# Side-chain substitutions in a nanobody designed against UPF0235 protein UU76_C0008G0013

Target, the bacterial UPF0235 protein UU76_C0008G0013: MRVTVFVKLKAKQEKIEKISDTELQVWLREQPVEGKANKELIKLLAKHLKVPQKNIEIISGKTSKHKILEIIM

Starting nanobody (VHH): QVQLVESGGGLVQAGDSLRLSCAASGRSFSDALVGWFRQAPGKERERVASISSTGSRTDYADSVKGRFTISRDNAKRTLYLQMNTLKPEDTAVYYCAAGYILEPPYWGQGTQVTVSS

In silico complex, binder last:
């Protein structure tokens, strides 16, 4: 599954909101330090989607707030 | 919202092959996380194999690597599991699963696979 994720950093709360069947808005508490935010995004999505972290890959936008992820079960 | 129907299970001997099918209806198949799971008596349900929407990426449990092949036909809305070199340890109910973002997974009713020694 390919999912577009819109990331908002420095949020007061971690949150996931479904925009459509293929689009998510995600809020992270992390600072805009590229490696940390991506790692926390993957952890949060793995928890909510109940998939292994290894099955979530950022295929586009690793340094962007607009990311494309590949997810498998 | 989505209905999943597994078929192709049965009783076979060790070393045999089986091909499982899962027909999906009611919701977009191409937008789903899909995979095969199994549950043996007295054990927890475990992931067997998963496949990306285009089929370009697959993942397998270590116990089935090299023996099982997952595939999909999006036009027919069907998921497959080719199971080769079957072992008694592969005996389980096999389930097709479909997942959508932030929803509980959808399950078929399962198909029994029994491998005798």
């Amino acid at each position: 599954m390919r999912v577009t994720v819109f990331v908002k950093l420095k949020a007061k709360q971690e949150k996931i909101e479904k925009i459509s069947d293929t689009e998510l808005q995600v809020w992270l508490r992390e600072q805009p330090v590229e490696g940390k935010a991506n790692k926390e995004l993957i952890k949060l999505l793995a928890k909510h989607l109940k998939v292994p972290q290894k099955n979530i890959e950022i295929i586009s936008g690793k340094t962007s707030k607009h990311k494309i992820l590949e997810i498998i079960m | 919202q989505v209905q999943l129907v597994e078929s192709g299970g049965g009783l076979v001997q060790a070393g045999d092959s089986l091909r499982l099918s899962c027909a999906a209806s009611g919701r977009s198949f191409s937008d789903a996380l899909v995979g095969w799971f199994r549950q043996a008596p007295g054990k927890e349900r475990e992931r067997v194999a998963s496949i990306s929407s285009t089929g370009s990426r697959t993942d397998y449990a270590d116990s089935v690597k090299g023996r099982f092949t997952i595939s999909r036909d999006n036009a027919k809305r069907t998921l497959y599991l080719q199971m080769n070199t079957l072992k008694p340890e592969d005996t389980a109910v096999y389930y097709c699963a479909a997942g959508y973002i932030l929803e509980p997974p959808y399950w078929g009713q399962g198909t029994q696979v029994t491998v005798s020694s």

The site brings together both ends of the target chain, M1 and I71–M73, beside a nonpolar surface formed by V3, I16, L24 and L49. Charged target residues, including K18, D21, K54 and E57, lie around it. The nanobody approaches with all three CDR loops and part of its framework.

All structures and binding outcomes here are model outputs, and none is a measurement. Numbering runs sequentially along each chain rather than following an antibody scheme. Residues belong to the nanobody unless labelled as the target's. Each mutant is compared with the parent sequence, meaning the best design up to that point.

## D31T

D31 in CDR1 sits near the like charge of target D21. With threonine in its place, predicted binding is essentially unchanged, and the parent sequence stays. T31 only grazes target M1 and T22. Removing the charge brings no evident gain, which suggests that the repulsion costs little.

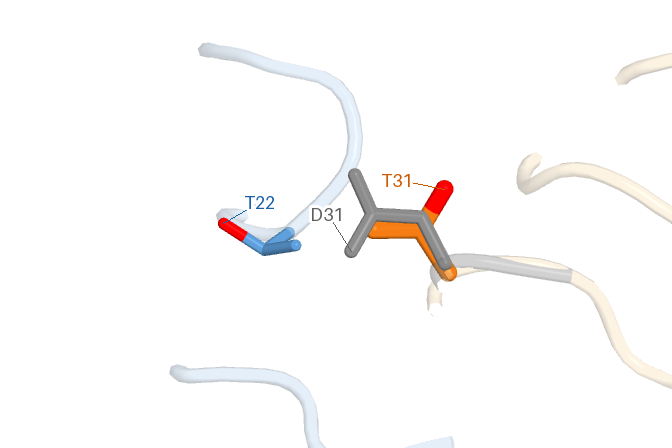
Close-up of D31T with target T22, showing the old side chain in gray, the new one in orange and the target in blue. Dashes in these pictures mark polar contacts in a single prediction; a bond that most other predictions lack is treated as absent in the text.

## A98I

A98 in CDR3 makes marginal contact with target M73. The isoleucine mutant is a better predicted binder and becomes the parent sequence. I98 touches M73 just as lightly, so the contacts do not explain the gain. The larger, branched side chain may help support the loop.

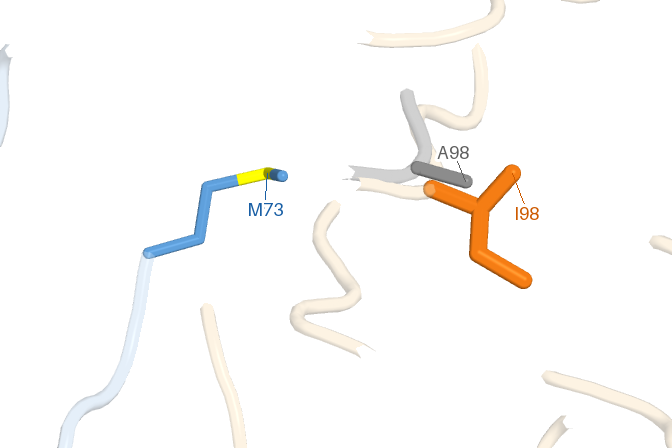
A98I shown with target M73.

## R27L and D59H

Both substitutions replace a salt-bridging residue: R27 in CDR1 pairs with target D21, and D59 in CDR2 with target K54. The double mutant is inferior by the score and is dropped.

L27 has no stable target contact, while H59 hydrogen-bonds to and rests against target K54. Elsewhere, R47 gains a hydrogen bond to the backbone of target K50, and I101 loses its packing against target K18 and D21. The new contacts probably fail to make up for the lost charge pairs, though the cost cannot be assigned to either substitution.

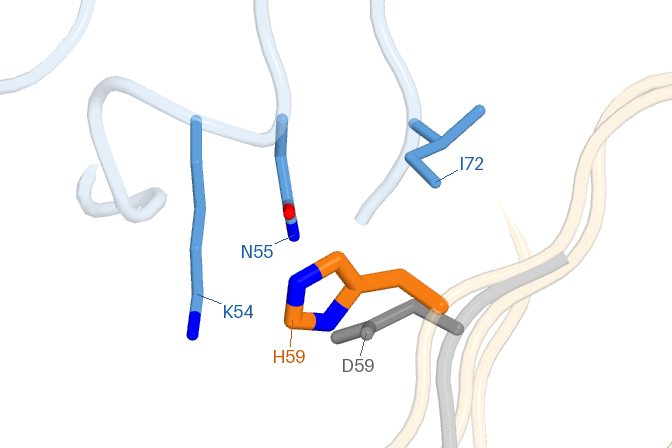
D59H beside target K54, N55 and I72.

## L33T and S52T

L33 in CDR1 nestles among target M1, I71, I72 and M73, while S52 in CDR2 skims target E70 and I72. Changing both to threonine gives a far poorer predicted binder, which is discarded. The complex cannot be modelled with confidence, so the new contacts are unknown. A shorter, more polar residue at 33 plausibly undermines the hydrophobic cluster, but S52T may contribute too.

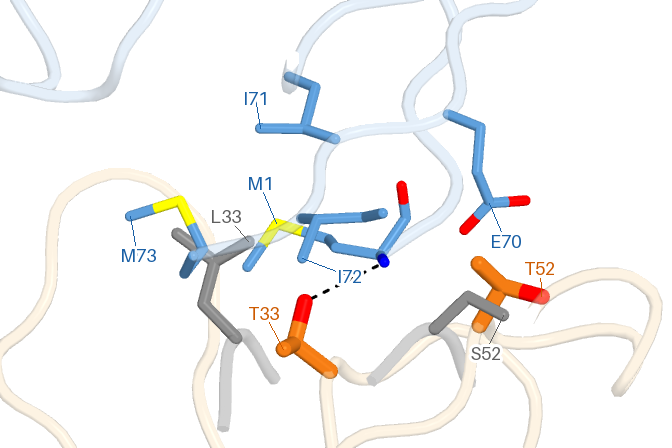
L33T and S52T with target M1, E70, I71, I72 and M73.

## S53I

S53 in CDR2 lies at the fringe of target M1 and E70. Isoleucine here is about level by the score and is not retained. I53 brushes target R2 and E70. R57 picks up a salt bridge and a backbone contact with target E70, while I101 loses a backbone hydrogen bond to target K18. These shifts may offset each other.

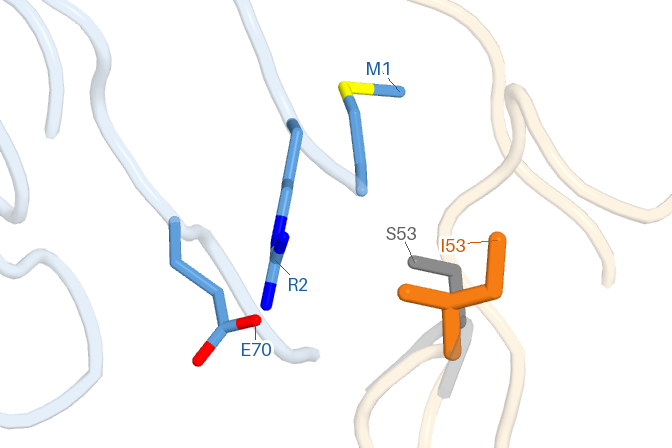
S53I near target M1, R2 and E70.

## R57K

R57 in CDR2 forms a salt bridge with target E57 and a hydrogen bond to the backbone of target K54. Lysine makes no appreciable difference to predicted binding, so arginine stays. K57 lacks the hydrogen bond but keeps the salt bridge and lies against target I72. A long, positive side chain appears to be sufficient.

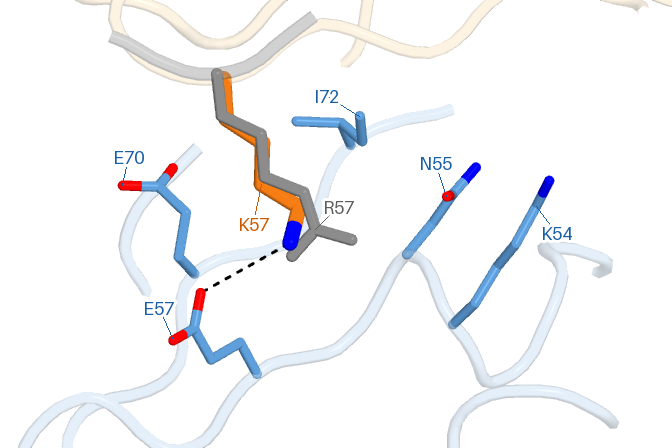
R57K among target K54, N55, E57, E70 and I72.

## S30L

S30 in CDR1 has no persistent contact with the target. The leucine mutant is far superior by the score and takes over as the parent sequence, carrying I98 with it.

L30 itself only grazes target M1. In CDR3, I101 gains packing against target V3 and L102 loses it against target L24. So little direct contact hardly accounts for so large a gain, and an indirect effect on how the loops sit is possible.

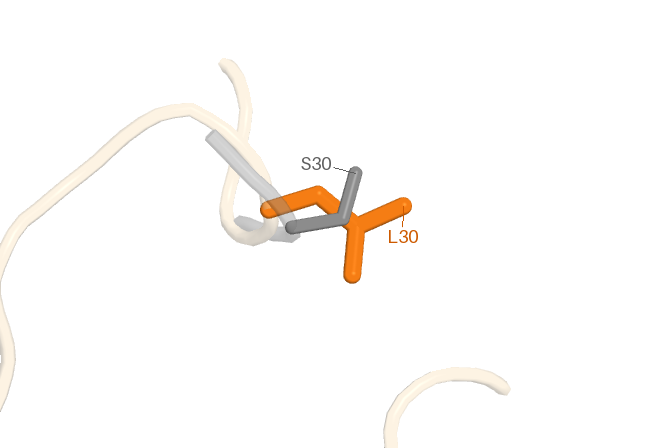
S30L, with no target residue close enough to be drawn.

## S52D and G99L

S52 lightly touches target M1, E70 and I72, and G99 in CDR3 is just within reach of target M73. With aspartate at 52 and leucine at 99, the mutant is far inferior by the score and is set aside.

D52 puts a negative charge beside target E70, and L99 presses on target M73. A97, I101 and L102 lose their packing against target M73, V3 and L49 respectively, although L102 regains target L24. Charge repulsion and a displaced CDR3 are both plausible causes, and this mutant cannot separate them.

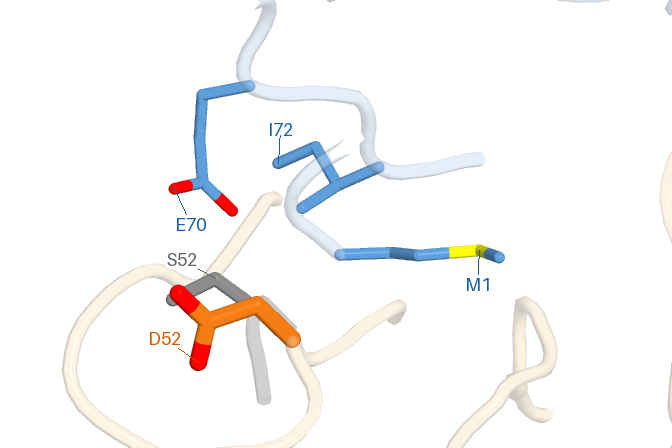
S52D with target M1, E70 and I72.

## L33F

L33 contacts target M1, I71, I72 and M73. Phenylalanine yields a much poorer predicted binder, and leucine remains. F33 still meets three of these residues but loses target I72, and A97 no longer packs against target M73. Hydrophobicity alone seems insufficient, since the rigid ring probably fits this space less well than leucine.

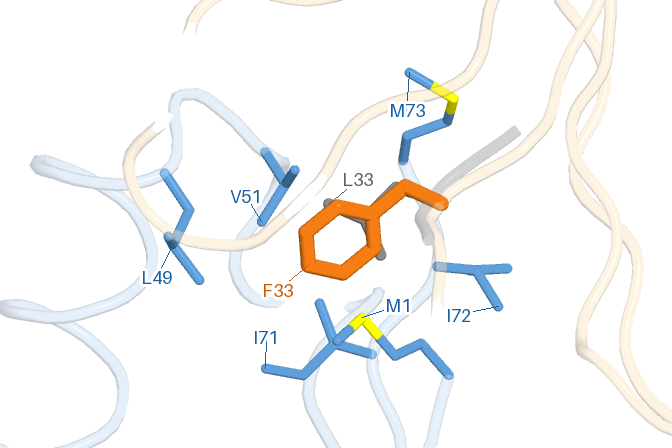
L33F surrounded by target M1, L49, V51, I71, I72 and M73.

## S53T and I98A

S53 is in slight contact with target M1, as is I98 with target M73. This mutant, with threonine at 53 and the original alanine at 98, is a poorer predicted binder and is not kept.

T53 hydrogen-bonds to the backbone of target M1, A98 has no lasting target contact, and L102 leaves target L49. The earlier gain from A98I alone makes the reversion a likely contributor, although the effect of T53 is not isolated.

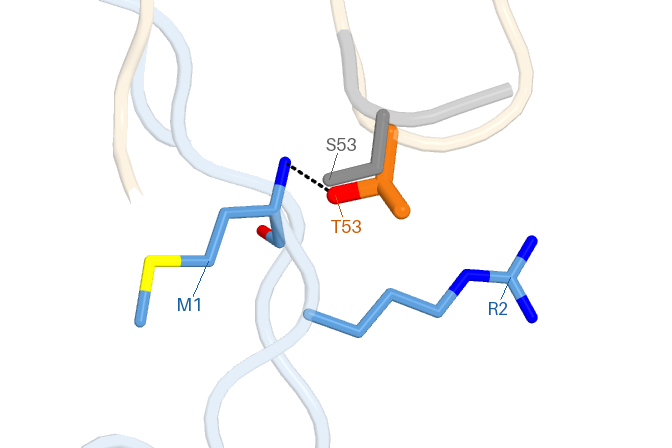
S53T next to target M1 and R2.

## L33V

Valine shortens L33, the side chain that bridges target M1 and I71–M73. By the score the mutant is far inferior, so the parent sequence stands. No reliable binding geometry emerges. Together with the phenylalanine result, this suggests that the position needs the particular reach and shape of leucine.

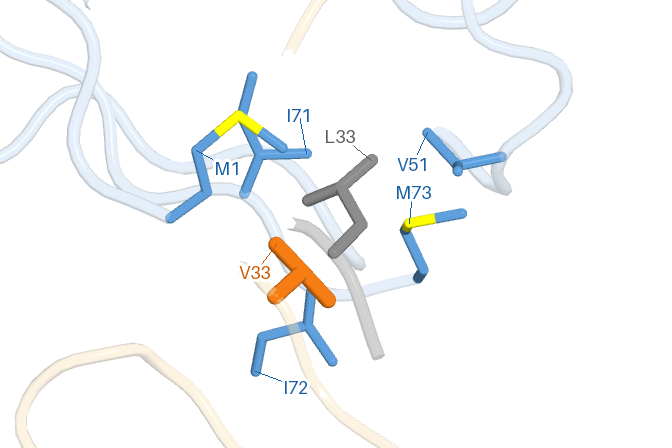
L33V with target M1, V51, I71, I72 and M73.

## S53I with L30 present

S53, which just reaches target M1, is again changed to isoleucine, now in a parent sequence containing L30. This time the mutant is a poorer predicted binder, and serine stays. I53 makes no consistent target contact, and the contacts offer no clear cause. A substitution that is neutral in one background can carry a cost in another.

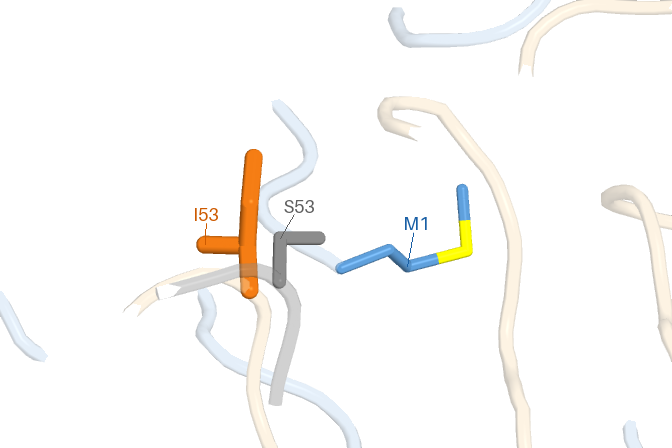
S53I shown with target M1.

## R27Y and L102F

R27 pairs with target D21 while lying near the like charge of target K18, and L102 in CDR3 rests on target I16, K18 and L49. The two aromatic substitutions make a far poorer predicted binder and are rejected.

Y27 has no stable target contact. F102 keeps target I16 and K18 but exchanges target L49 for L24 and H48. Also lost are the packing of D31 on target T22 and two links to target K18: the I101 backbone hydrogen bond and the E103 salt bridge. Either substitution could be disrupting this polar network.

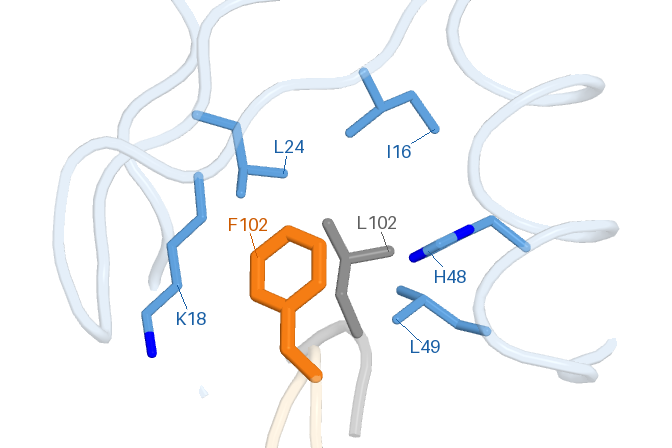
L102F against target I16, K18, L24, H48 and L49.

## G35S

G35, at the end of CDR1, has minimal contact with target M73. Serine is far inferior by the score, and glycine is retained. S35 packs against target M73 as A97 loses that contact. L102 moves from target L49 to L24, and S53 gains a hydrogen bond to the backbone of target M1. Glycine probably leaves room for the methionine, where even a small polar side chain intrudes.

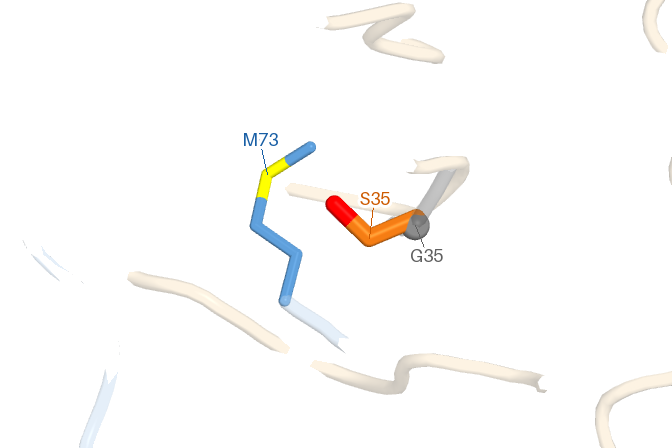
G35S beside target M73.

## D31E and S53P

In the parent sequence, D31 leans on target T22 and S53 grazes target M1. Glutamate and proline together give a much poorer predicted binder, and neither is carried forward. Both keep the contacts of the residues they replace, while R57 gains a salt bridge to target E70 and L102 trades target L49 for L24. These changes explain little. Proline may strain CDR2, but E31 could also be responsible.

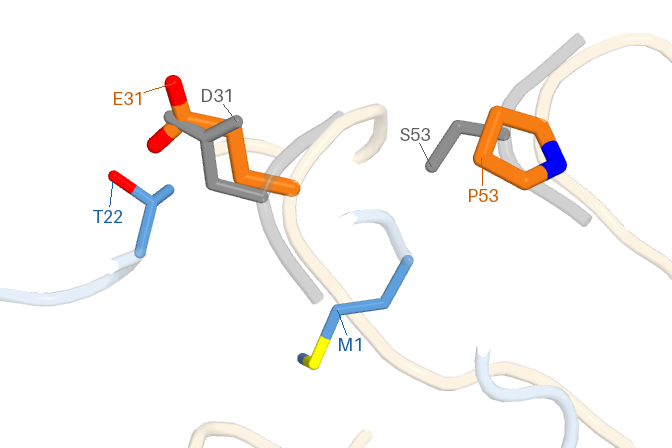
D31E and S53P with target M1 and T22.

## L30V and G99R

L30 makes light contact with target M1, and G99 with target M73. The mutant with valine and arginine is superior by the score and becomes the parent sequence.

V30 still only brushes target M1. R99 reaches the backbone of target L49 with a hydrogen bond, while A97 loses its packing on target M73. Arginine is well suited to donating hydrogen bonds to an exposed helix end, so this contact may help, although the two substitutions are not tested separately.

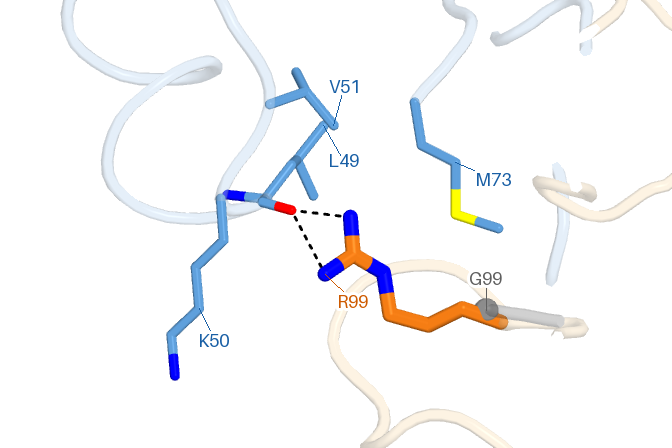
G99R near target L49, K50, V51 and M73.

## What this target wants from a binder

The best design overall carries S30V, A98I and G99R. It is a far better predicted binder than the starting nanobody, and its interface is modelled with confidence.

Final sequence: QVQLVESGGGLVQAGDSLRLSCAASGRSFVDALVGWFRQAPGKERERVASISSTGSRTDYADSVKGRFTISRDNAKRTLYLQMNTLKPEDTAVYYCAIRYILEPPYWGQGTQVTVSS

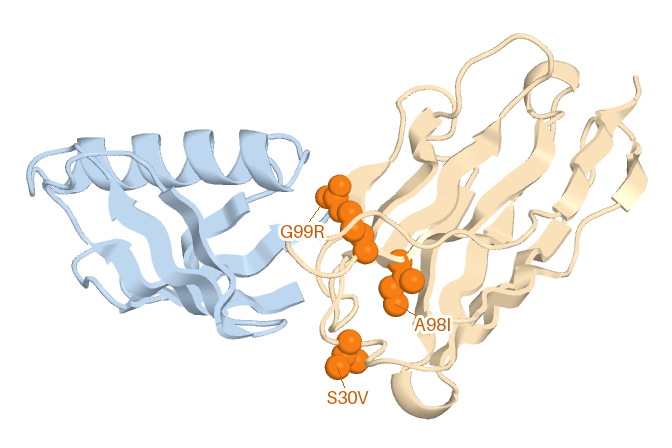
The final complex, with the target in pale blue, the nanobody in pale orange and side chains that differ from the start as orange spheres.

The predictions favor a close hydrophobic fit around the ends of the target chain. Leucine at 33 spans target M1 and I71–M73, while F37 and S50 meet target M73 and glycine at 35 appears to leave it room. In CDR3, I101 and L102 cover target L24 and L49 with aliphatic side chains.

Around this core, the favored design keeps complementary charges: R27 with target D21, D59 with target K54, E103 with target K18, and arginine at 57, where lysine does about as well, with target E57. The predictions also favor aliphatic residues at 30 and 98, despite their scant target contact, and arginine at 99 in combination with V30.

They argue against valine or phenylalanine at 33 and serine at 35, and give no reason to replace S53. Double mutants suggest further caution about removing the salt bridges, placing an acid near target E70 or putting a ring at 102.